User: The target is a FAS1 domain-containing protein, or possibly one domain of it, with this sequence: MKKVIFILSTFALFLFVQHARAQESQDIVDVAVSVEDFSTLVTALKAADLVETLKGDGPFTVFAPVNSGFAKIDSKTLNSLLMPENKDKLSAILTYHVVSGKIAAADVVAALEKGNGKAELVTVNGGKITAMKKDDGIYLMDANGKHSKIAKTDVMASNGVIHIIEDVVMPN

The starting design is a 65-residue minibinder: DDEDEDRFYYYAFIFVGNVVKEGGQTREEFEEFARYMRARVKSEEMKRKFDEYVREMEEWFDRNQ

The predicted pose of the binder on its target:
């Protein structure tokens, strides 16, 4: 009994190490494709021709909305973004979710402490997004004053980091 | 070009289908936008893929109503 438990425990640790190593070898797009709750984001990135950009050297920080976040966008706005003539607008929204550099949760927390609960980030779009500390967690405030809660941080990729957010954020 | 535009529409209707399954659009909203996109798709291959996807979504609606 004890020898069998020891063997299973060692095998489980080996599988955990192999899984962790595979995640670090995957770029941001590979990680996003592997998560069902990012399927809408991945489809948007493909529509906007941004997949190869996010497979680049980076490093990148991506604030990734879950599928339910996209579903909160009103249907007329969403359908407009899904017309070929508005591809550049779609791209602008998606790149507003991207910051150059590898900004881990610890970096965000440090910036919030220095900024008395607020920190400004400049996105790849060129627009600004504000991280804000609230009683129940950390939020992003977009250019329109709308908030999105950061649900999970520090999903590591080979070329950056993903932070999961509950809502799509919009540039101005 | 026609291939770029058809490819964009392909991802667009998958995107809309994902949003519908999350409760973000009604059946009527989906059907209206699907007709709009279908009228603009040019290649016969993409028309067939589009029609198949619309059929799958109509079946999804029937099961989830």
């Amino acid at each position: 009994m004890k020898k069998v438990i020891f063997i299973l425990s060692t095998f489980a640790l080996f599988l955990f190490v192999q899984h962790a190593r595979a995640q670090e070898s995957q770029d941001i797009v590979d990680v996003a494709v592997s998560v069902e709750d990012f399927s809408t984001l991945v489809t948007a990135l493909k529509a906007a021709d941004l997949v190869e950009t996010l497979k680049g050297d980076g490093p990148f920080t991506v604030f990734a909305p879950v599928n339910s976040g996209f579903a909160k966008i009103d249907s007329k706005t969403l359908n407009s973004l899904l017309m070929p003539e508005n591809k550049d607008k779609l791209s602008a929204i998606l790149t507003y979710h991207v910051v150059s550099g590898k900004i881990a949760a610890a970096d965000v927390v440090a910036a919030l402490e220095k900024g008395n609960g607020k920190a400004e980030l400049v996105t790849v779009n060129g627009g600004k997004i504000t991280a804000m500390k609230k009683d129940d967690g950390i939020y992003l405030m977009d250019a329109n004053g709308k908030h999105s809660k950061i649900a999970k941080t520090d999903v590591m990729a080979s070329n950056g980091v993903i932070h999961i957010i509950e809502d799509v954020v919009m540039p101005n | 070009d026609d291939e770029d535009e058809d490819r964009f529409y392909y991802y667009a209707f998958i995107f809309v289908g994902n949003v519908v399954k999350e409760g973000g659009q009604t059946r009527e909203e989906f059907e209206e936008f699907a007709r709009y996109m279908r009228a603009r798709v040019k290649s016969e291959e993409m028309k067939r893929k589009f029609d198949e996807y619309v059929r799958e979504m109509e079946e999804w609606f029937d099961r989830n109503q």

What site does it face?

Advisor: A mostly helical surface of the target. Ala44, Ala47, Phe70, Leu78 and Leu82 offer nonpolar contact, as do Met83 and Pro84 in a loop. The site's polar and charged residues include Asp37, Thr40, Asp49, Ser75, Asn79 and Glu85. All structures and binding outcomes here are computed, not measured in a lab.

User: Each trial is compared with the best design so far, the reference. What is the expected outcome of changing the binder's arginine 7 to lysine?

Advisor: Likely comparable to the reference, which remains the starting design. Arg7, in the first helix, forms a salt bridge with target Asp49 and a hydrogen bond to the backbone of target Lys46. Lysine keeps the bridge, loses the hydrogen bond and avoids a close approach to the like charge of target Lys87.

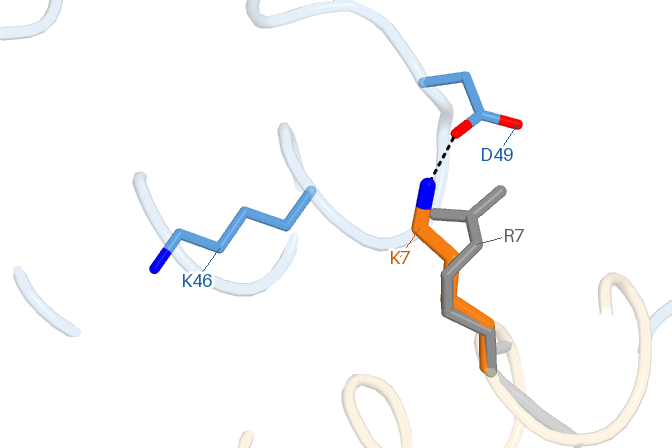
Arginine 7 to lysine, with the old side chain gray, the new one orange, and target Lys46 and Asp49 blue. In every panel, a dashed line is a polar contact in that particular model; the text follows the consensus of the predictions, so the two can differ.

User: With phenylalanine 8 to leucine, would the complex be more or less stable?

Advisor: Far less stable, by prediction. From the first helix, Phe8 reaches target Ala47, Leu82, Met83, Pro84, Lys87 and Leu90. Leucine retains only Ala47 and Lys87. Elsewhere, binder Tyr11 loses target Thr43 while binder Phe33 gains target Met83. Leucine is probably too small to span this patch, so Phe8 stays.

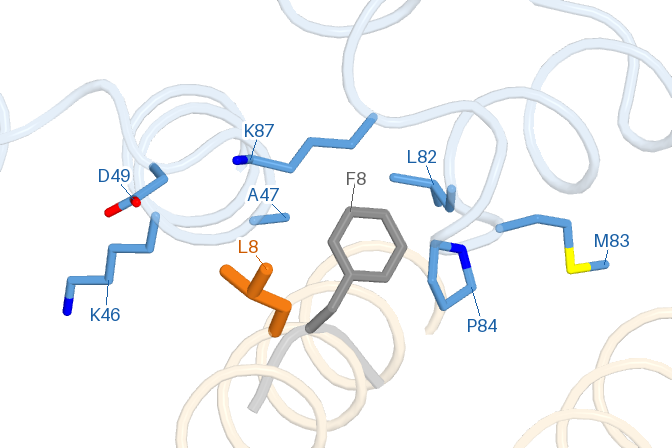
Phenylalanine 8 to leucine, with target Ala47, Leu82, Met83, Pro84 and Lys87.

User: Is the tyrosine 11 to phenylalanine variant predicted to bind more strongly?

Advisor: No, it appears comparable and is not kept. Either ring at this first-helix position rests against target Thr43, Lys46 and Ala47, which suggests the hydroxyl adds little.

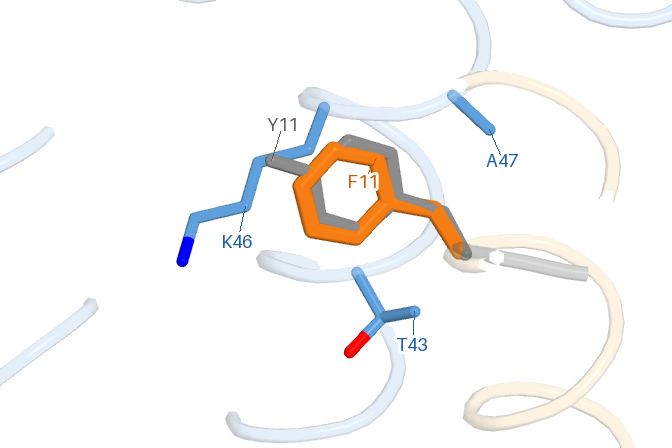
Tyrosine 11 to phenylalanine, with target Thr43, Lys46 and Ala47.

User: Is glutamate 29 to leucine enhancing, neutral or detrimental for predicted affinity?

Advisor: Detrimental. Glu29, in the second helix, hydrogen-bonds to target Ser75, whereas leucine cannot and only grazes it. Other binder residues gain contacts with target Leu78 and Leu82 and lose ones with Ala71, Pro84 and Leu90. The missing hydrogen bond is a plausible cause, and Glu29 stays.

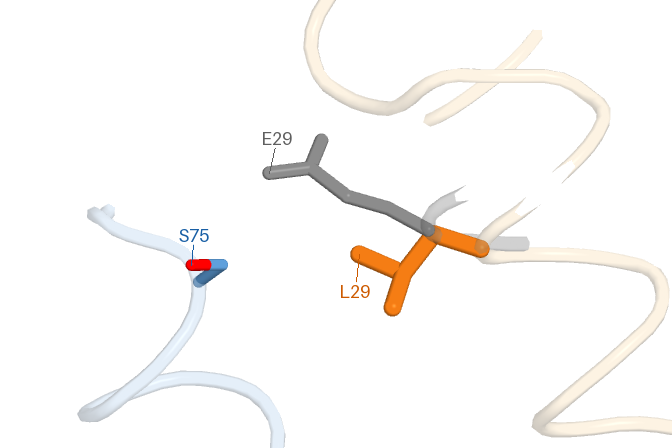
Glutamate 29 to leucine, with target Ser75.

User: How is tyrosine 9 to isoleucine expected to affect binding?

Advisor: It likely improves binding, and this variant becomes the reference. Both side chains touch target Pro84 from the first helix. The differences lie in the binder's second helix, where Phe33 trades target Leu82 for Met83, Met37 also reaches Met83, and Arg40 meets Pro84. The smaller residue may let that helix settle against the target's loop.

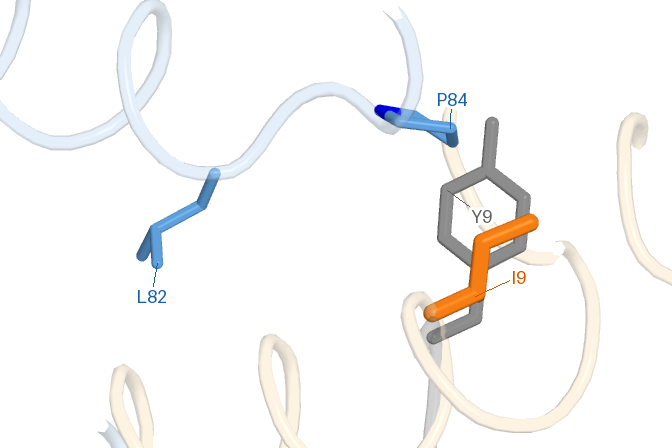
Tyrosine 9 to isoleucine, with target Leu82 and Pro84.

User: Would arginine 40 to tyrosine make the complex more or less stable?

Advisor: Less stable in the model, so Arg40 stays. It lies against target Pro84 and forms a salt bridge with target Glu85, while tyrosine makes no lasting contact. An uncharged ring cannot replace that charge pairing, which may explain the drop.

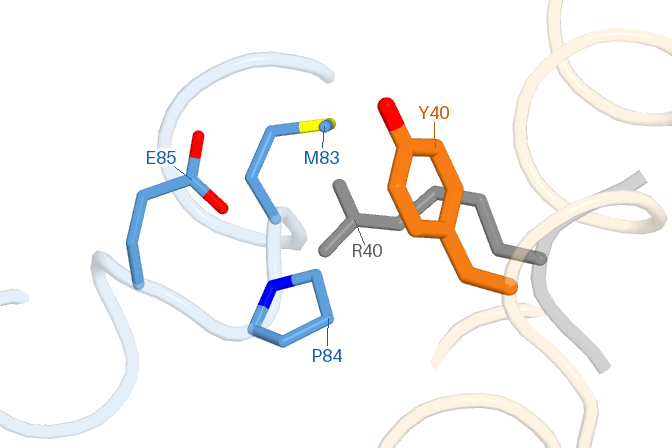
Arginine 40 to tyrosine, with target Met83, Pro84 and Glu85.

User: Is glutamate 22 to asparagine predicted to strengthen binding?

Advisor: No, it looks about the same, and the reference stands. Glu22, late in the first helix, touches target Asn67 and Ala71 but sits near the negative charge of target Asp37. Asparagine removes that like-charge pairing and keeps only Asn67. The effects may cancel, or both may be small.

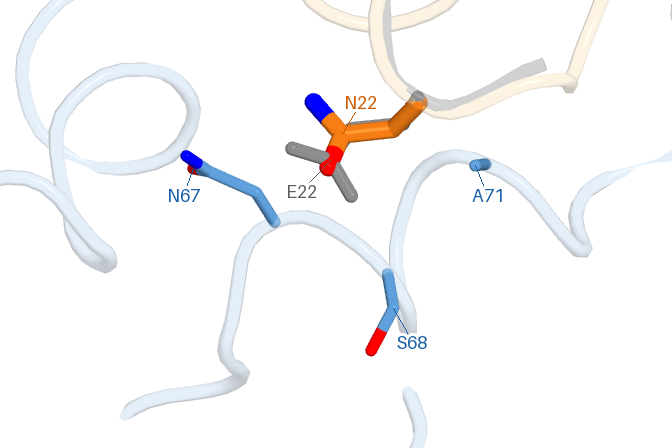
Glutamate 22 to asparagine, with target Asn67, Ser68 and Ala71.

User: How would you classify the effect of tyrosine 36 to arginine on affinity?

Advisor: Neutral, as computed, and it is not carried forward. Tyr36, in the second helix, leans on target Met83, while arginine finds no consistent partner on the target. That contact seems dispensable, perhaps because binder Phe8, Phe33 and Met37 also cover Met83.

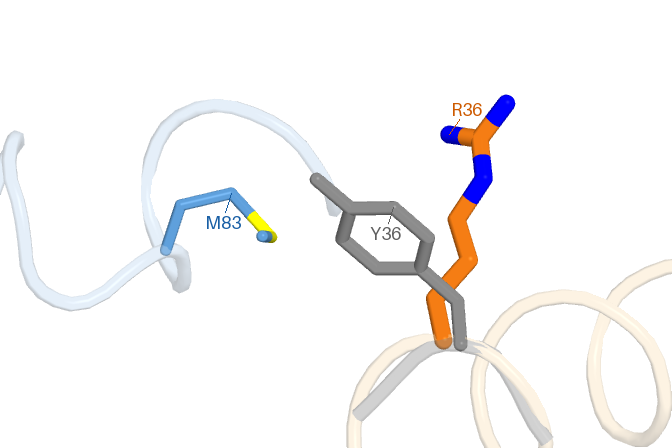
Tyrosine 36 to arginine, with target Met83.

User: What is the expected binding outcome of glutamine 25 to alanine?

Advisor: Likely impaired relative to the reference. Gln25, in the loop between the binder's first two helices, touches target Ser75 and hydrogen-bonds to target Asn79. Alanine does neither. Binder Phe33 regains target Leu82, and binder Met37 shifts from target Met83 to Pro84. Glutamine's reach and polar tip probably matter here, and it stays.

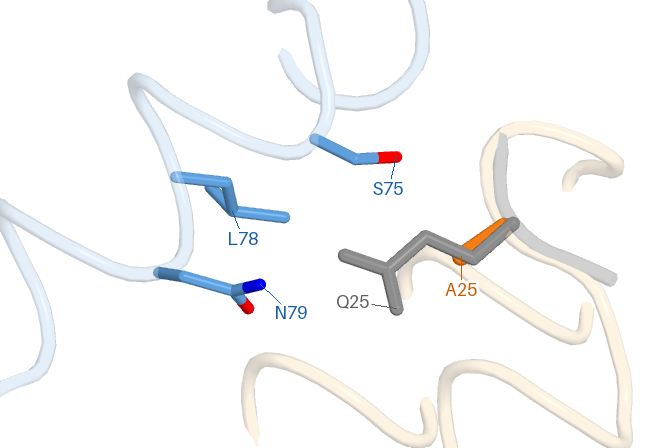
Glutamine 25 to alanine, with target Ser75, Leu78 and Asn79.

User: If phenylalanine 33 to serine went into the binder, would the complex be more or less stable?

Advisor: It is predicted to be less stable, so Phe33 stays. The ring sits against target Asn79 and Met83. Serine hydrogen-bonds to Asn79 but misses Met83, as binder Met37 now does too, and binder Gln25 loses target Ser75. The new hydrogen bond apparently does not repay the lost packing.

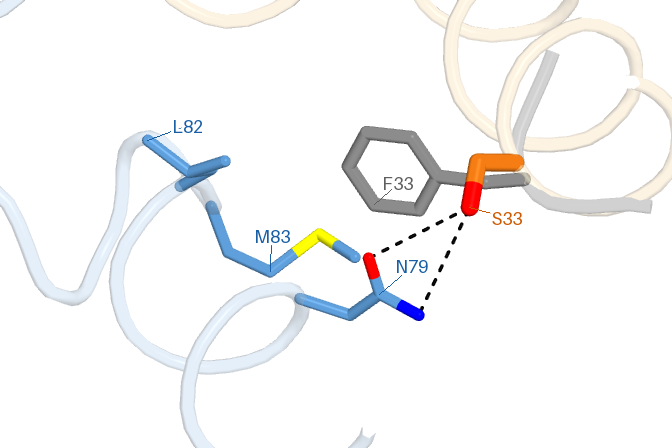
Phenylalanine 33 to serine, with target Asn79, Leu82 and Met83.

User: Is the phenylalanine 15 to isoleucine variant predicted to bind more strongly?

Advisor: Yes, it appears to, and Ile15 joins Ile9 in the new reference. Phe15, midway along the first helix, contacts target Thr40, Thr43, Ala44, Phe70, Leu78 and Leu82. Isoleucine gives up Phe70 and Leu78, but binder Asn18 turns a simple contact with target Thr40 into a hydrogen bond, and binder Phe33 regains target Leu82. A more compact nonpolar side chain may let the surrounding residues seat better.

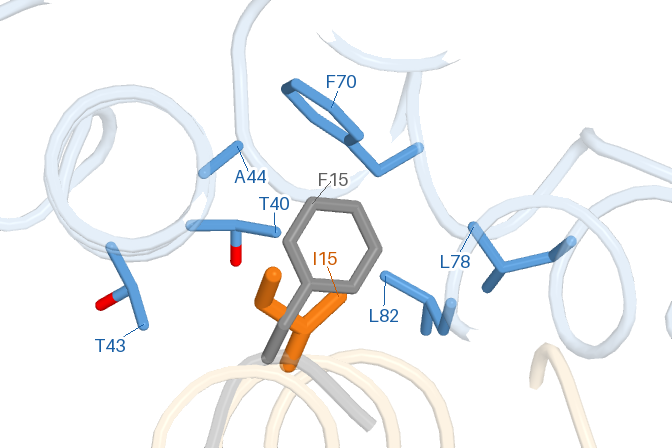
Phenylalanine 15 to isoleucine, with target Thr40, Thr43, Ala44, Phe70, Leu78 and Leu82.

User: Is isoleucine 15 to glutamine enhancing, neutral or detrimental?

Advisor: Strongly detrimental to predicted affinity, so Ile15 stays. Isoleucine nestles among target Thr40, Thr43, Ala44 and Leu82. With glutamine, the binder cannot be placed reliably on the target, so its contacts are unknown. One likely reason is the cost of burying a polar amide in largely nonpolar surroundings.

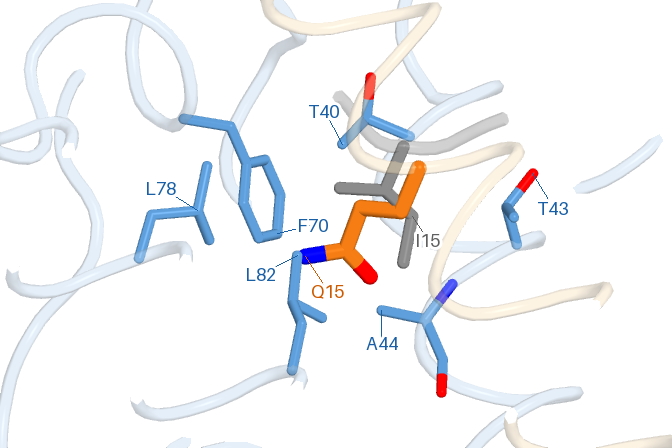
Isoleucine 15 to glutamine, with target Thr40, Thr43, Ala44 and Leu82.

User: What is expected for binding with phenylalanine 8 to tyrosine?

Advisor: Likely comparable to the reference, which keeps Phe8. Tyrosine preserves the contacts with target Ala47, Leu82, Met83, Pro84, Lys87 and Leu90, although binder Phe33 loses target Leu82. Together with the leucine trial, this suggests the position needs a large aromatic ring and has room for a hydroxyl.

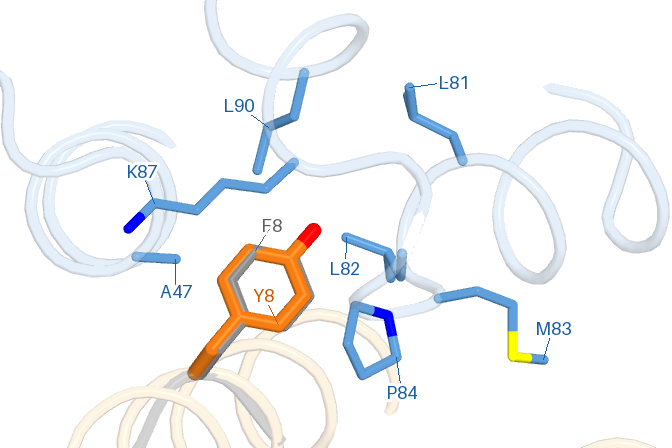
Phenylalanine 8 to tyrosine, with target Ala47, Leu82, Met83, Pro84, Lys87 and Leu90.

User: Would tyrosine 11 to threonine leave the complex more or less stable?

Advisor: About equally stable, as modelled, and Tyr11 remains. Threonine still touches target Lys46 and Ala47 but loses Thr43, and binder Phe33 and Met37 slip off target Met83. Unlike position 8, this one does not seem to need a ring.

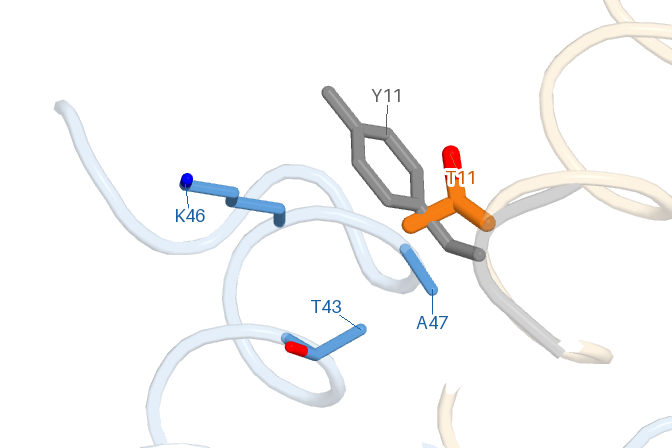
Tyrosine 11 to threonine, with target Thr43, Lys46 and Ala47.

User: Does phenylalanine 13 to leucine give stronger predicted binding?

Advisor: Yes, it appears stronger, and this variant becomes the reference. Neither side chain at this first-helix position makes sustained contact with the target, so the contacts do not explain the gain. An effect on the binder's own packing is possible, but that is conjecture.

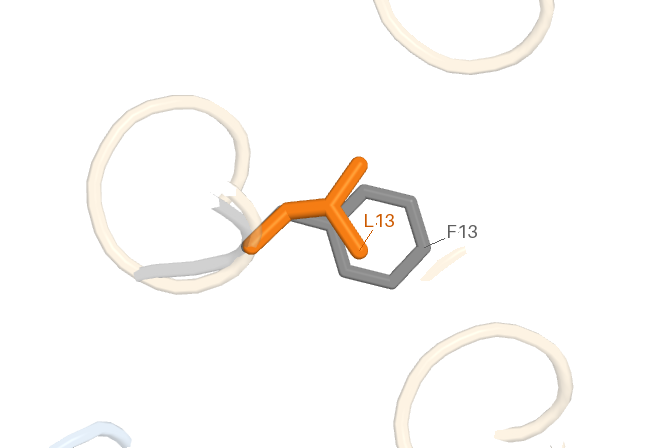
Phenylalanine 13 to leucine, with no target residue near enough to be drawn.

User: Which class does glutamate 22 to glutamine fall into: enhancing, neutral or detrimental?

Advisor: Neutral for computed affinity, and Glu22 stays. Both residues touch target Asn67, Ser68 and Ala71. Glutamine removes the negative charge near target Asp37 while preserving those contacts, so, taken with the asparagine trial, the repulsion appears to cost little.

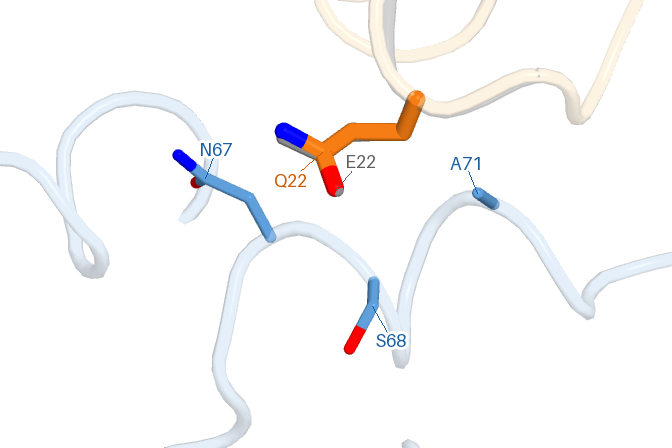
Glutamate 22 to glutamine, with target Asn67, Ser68 and Ala71.

User: What binding outcome is expected for arginine 7 to leucine?

Advisor: Likely comparable to the reference, which keeps Arg7. In this reference, arginine's interaction with the target is its salt bridge to Asp49, and leucine loses it without gaining a regular contact. The bridge seems to contribute little, perhaps because water competes for both charges.

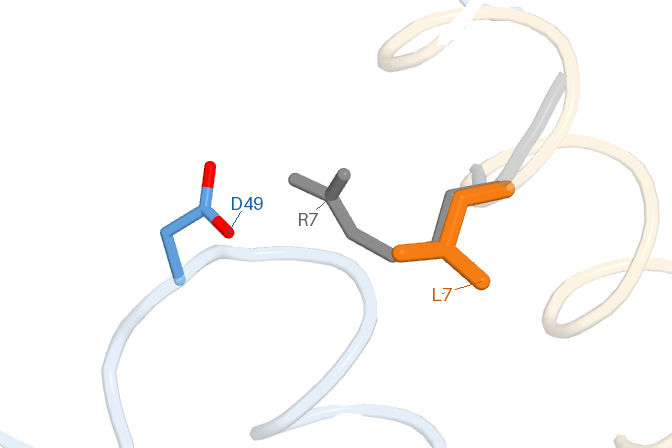
Arginine 7 to leucine, with target Asp49.

User: Which design ranks best overall?

Advisor: The one combining tyrosine 9 to isoleucine, phenylalanine 13 to leucine and phenylalanine 15 to isoleucine: DDEDEDRFIYYALIIVGNVVKEGGQTREEFEEFARYMRARVKSEEMKRKFDEYVREMEEWFDRNQ

It ranks far above the starting design, and its interface is predicted with confidence, though whether it really binds is unknown.

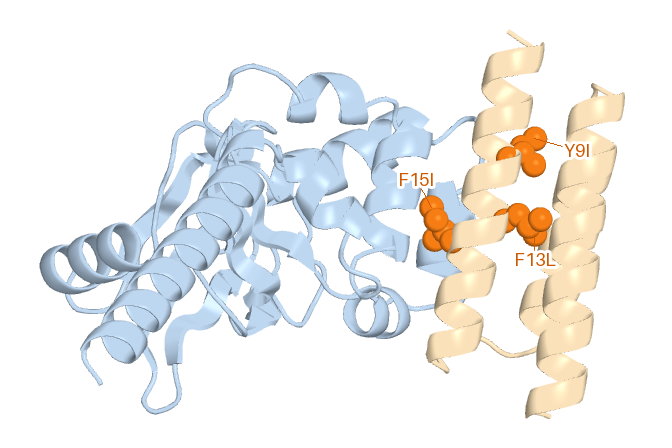
The whole final complex, with the target pale blue, the binder pale orange and the side chains that differ from the start as orange spheres.

User: What does this target want from a binder?

Advisor: The predictions favor nonpolar anchors on the binder's first helix. Position 8 suits a large aromatic, phenylalanine or tyrosine, spanning target Ala47 and the region around Leu82 and Pro84. Position 15 suits a compact hydrophobic residue against target Thr43, Ala44 and Leu82, with isoleucine ahead of phenylalanine. Isoleucine at 9 and leucine at 13 also outrank the aromatics they replace, the latter without direct contact.

Around these, the predictions favor binder Gln25 and Glu29 hydrogen-bonding to target Asn79 and Ser75 respectively, the ring of binder Phe33 against target Asn79 and Met83, and binder Arg40 paired with target Glu85. Binder positions 7, 11, 22 and 36 tolerate the substitutions tried.

The changes most to avoid, on these predictions, are shrinking the ring at 8 to leucine and putting a polar residue such as glutamine at 15. Removing the polar interactions at 25, 29 or 40, or replacing the ring at 33 with serine, is also expected to weaken binding.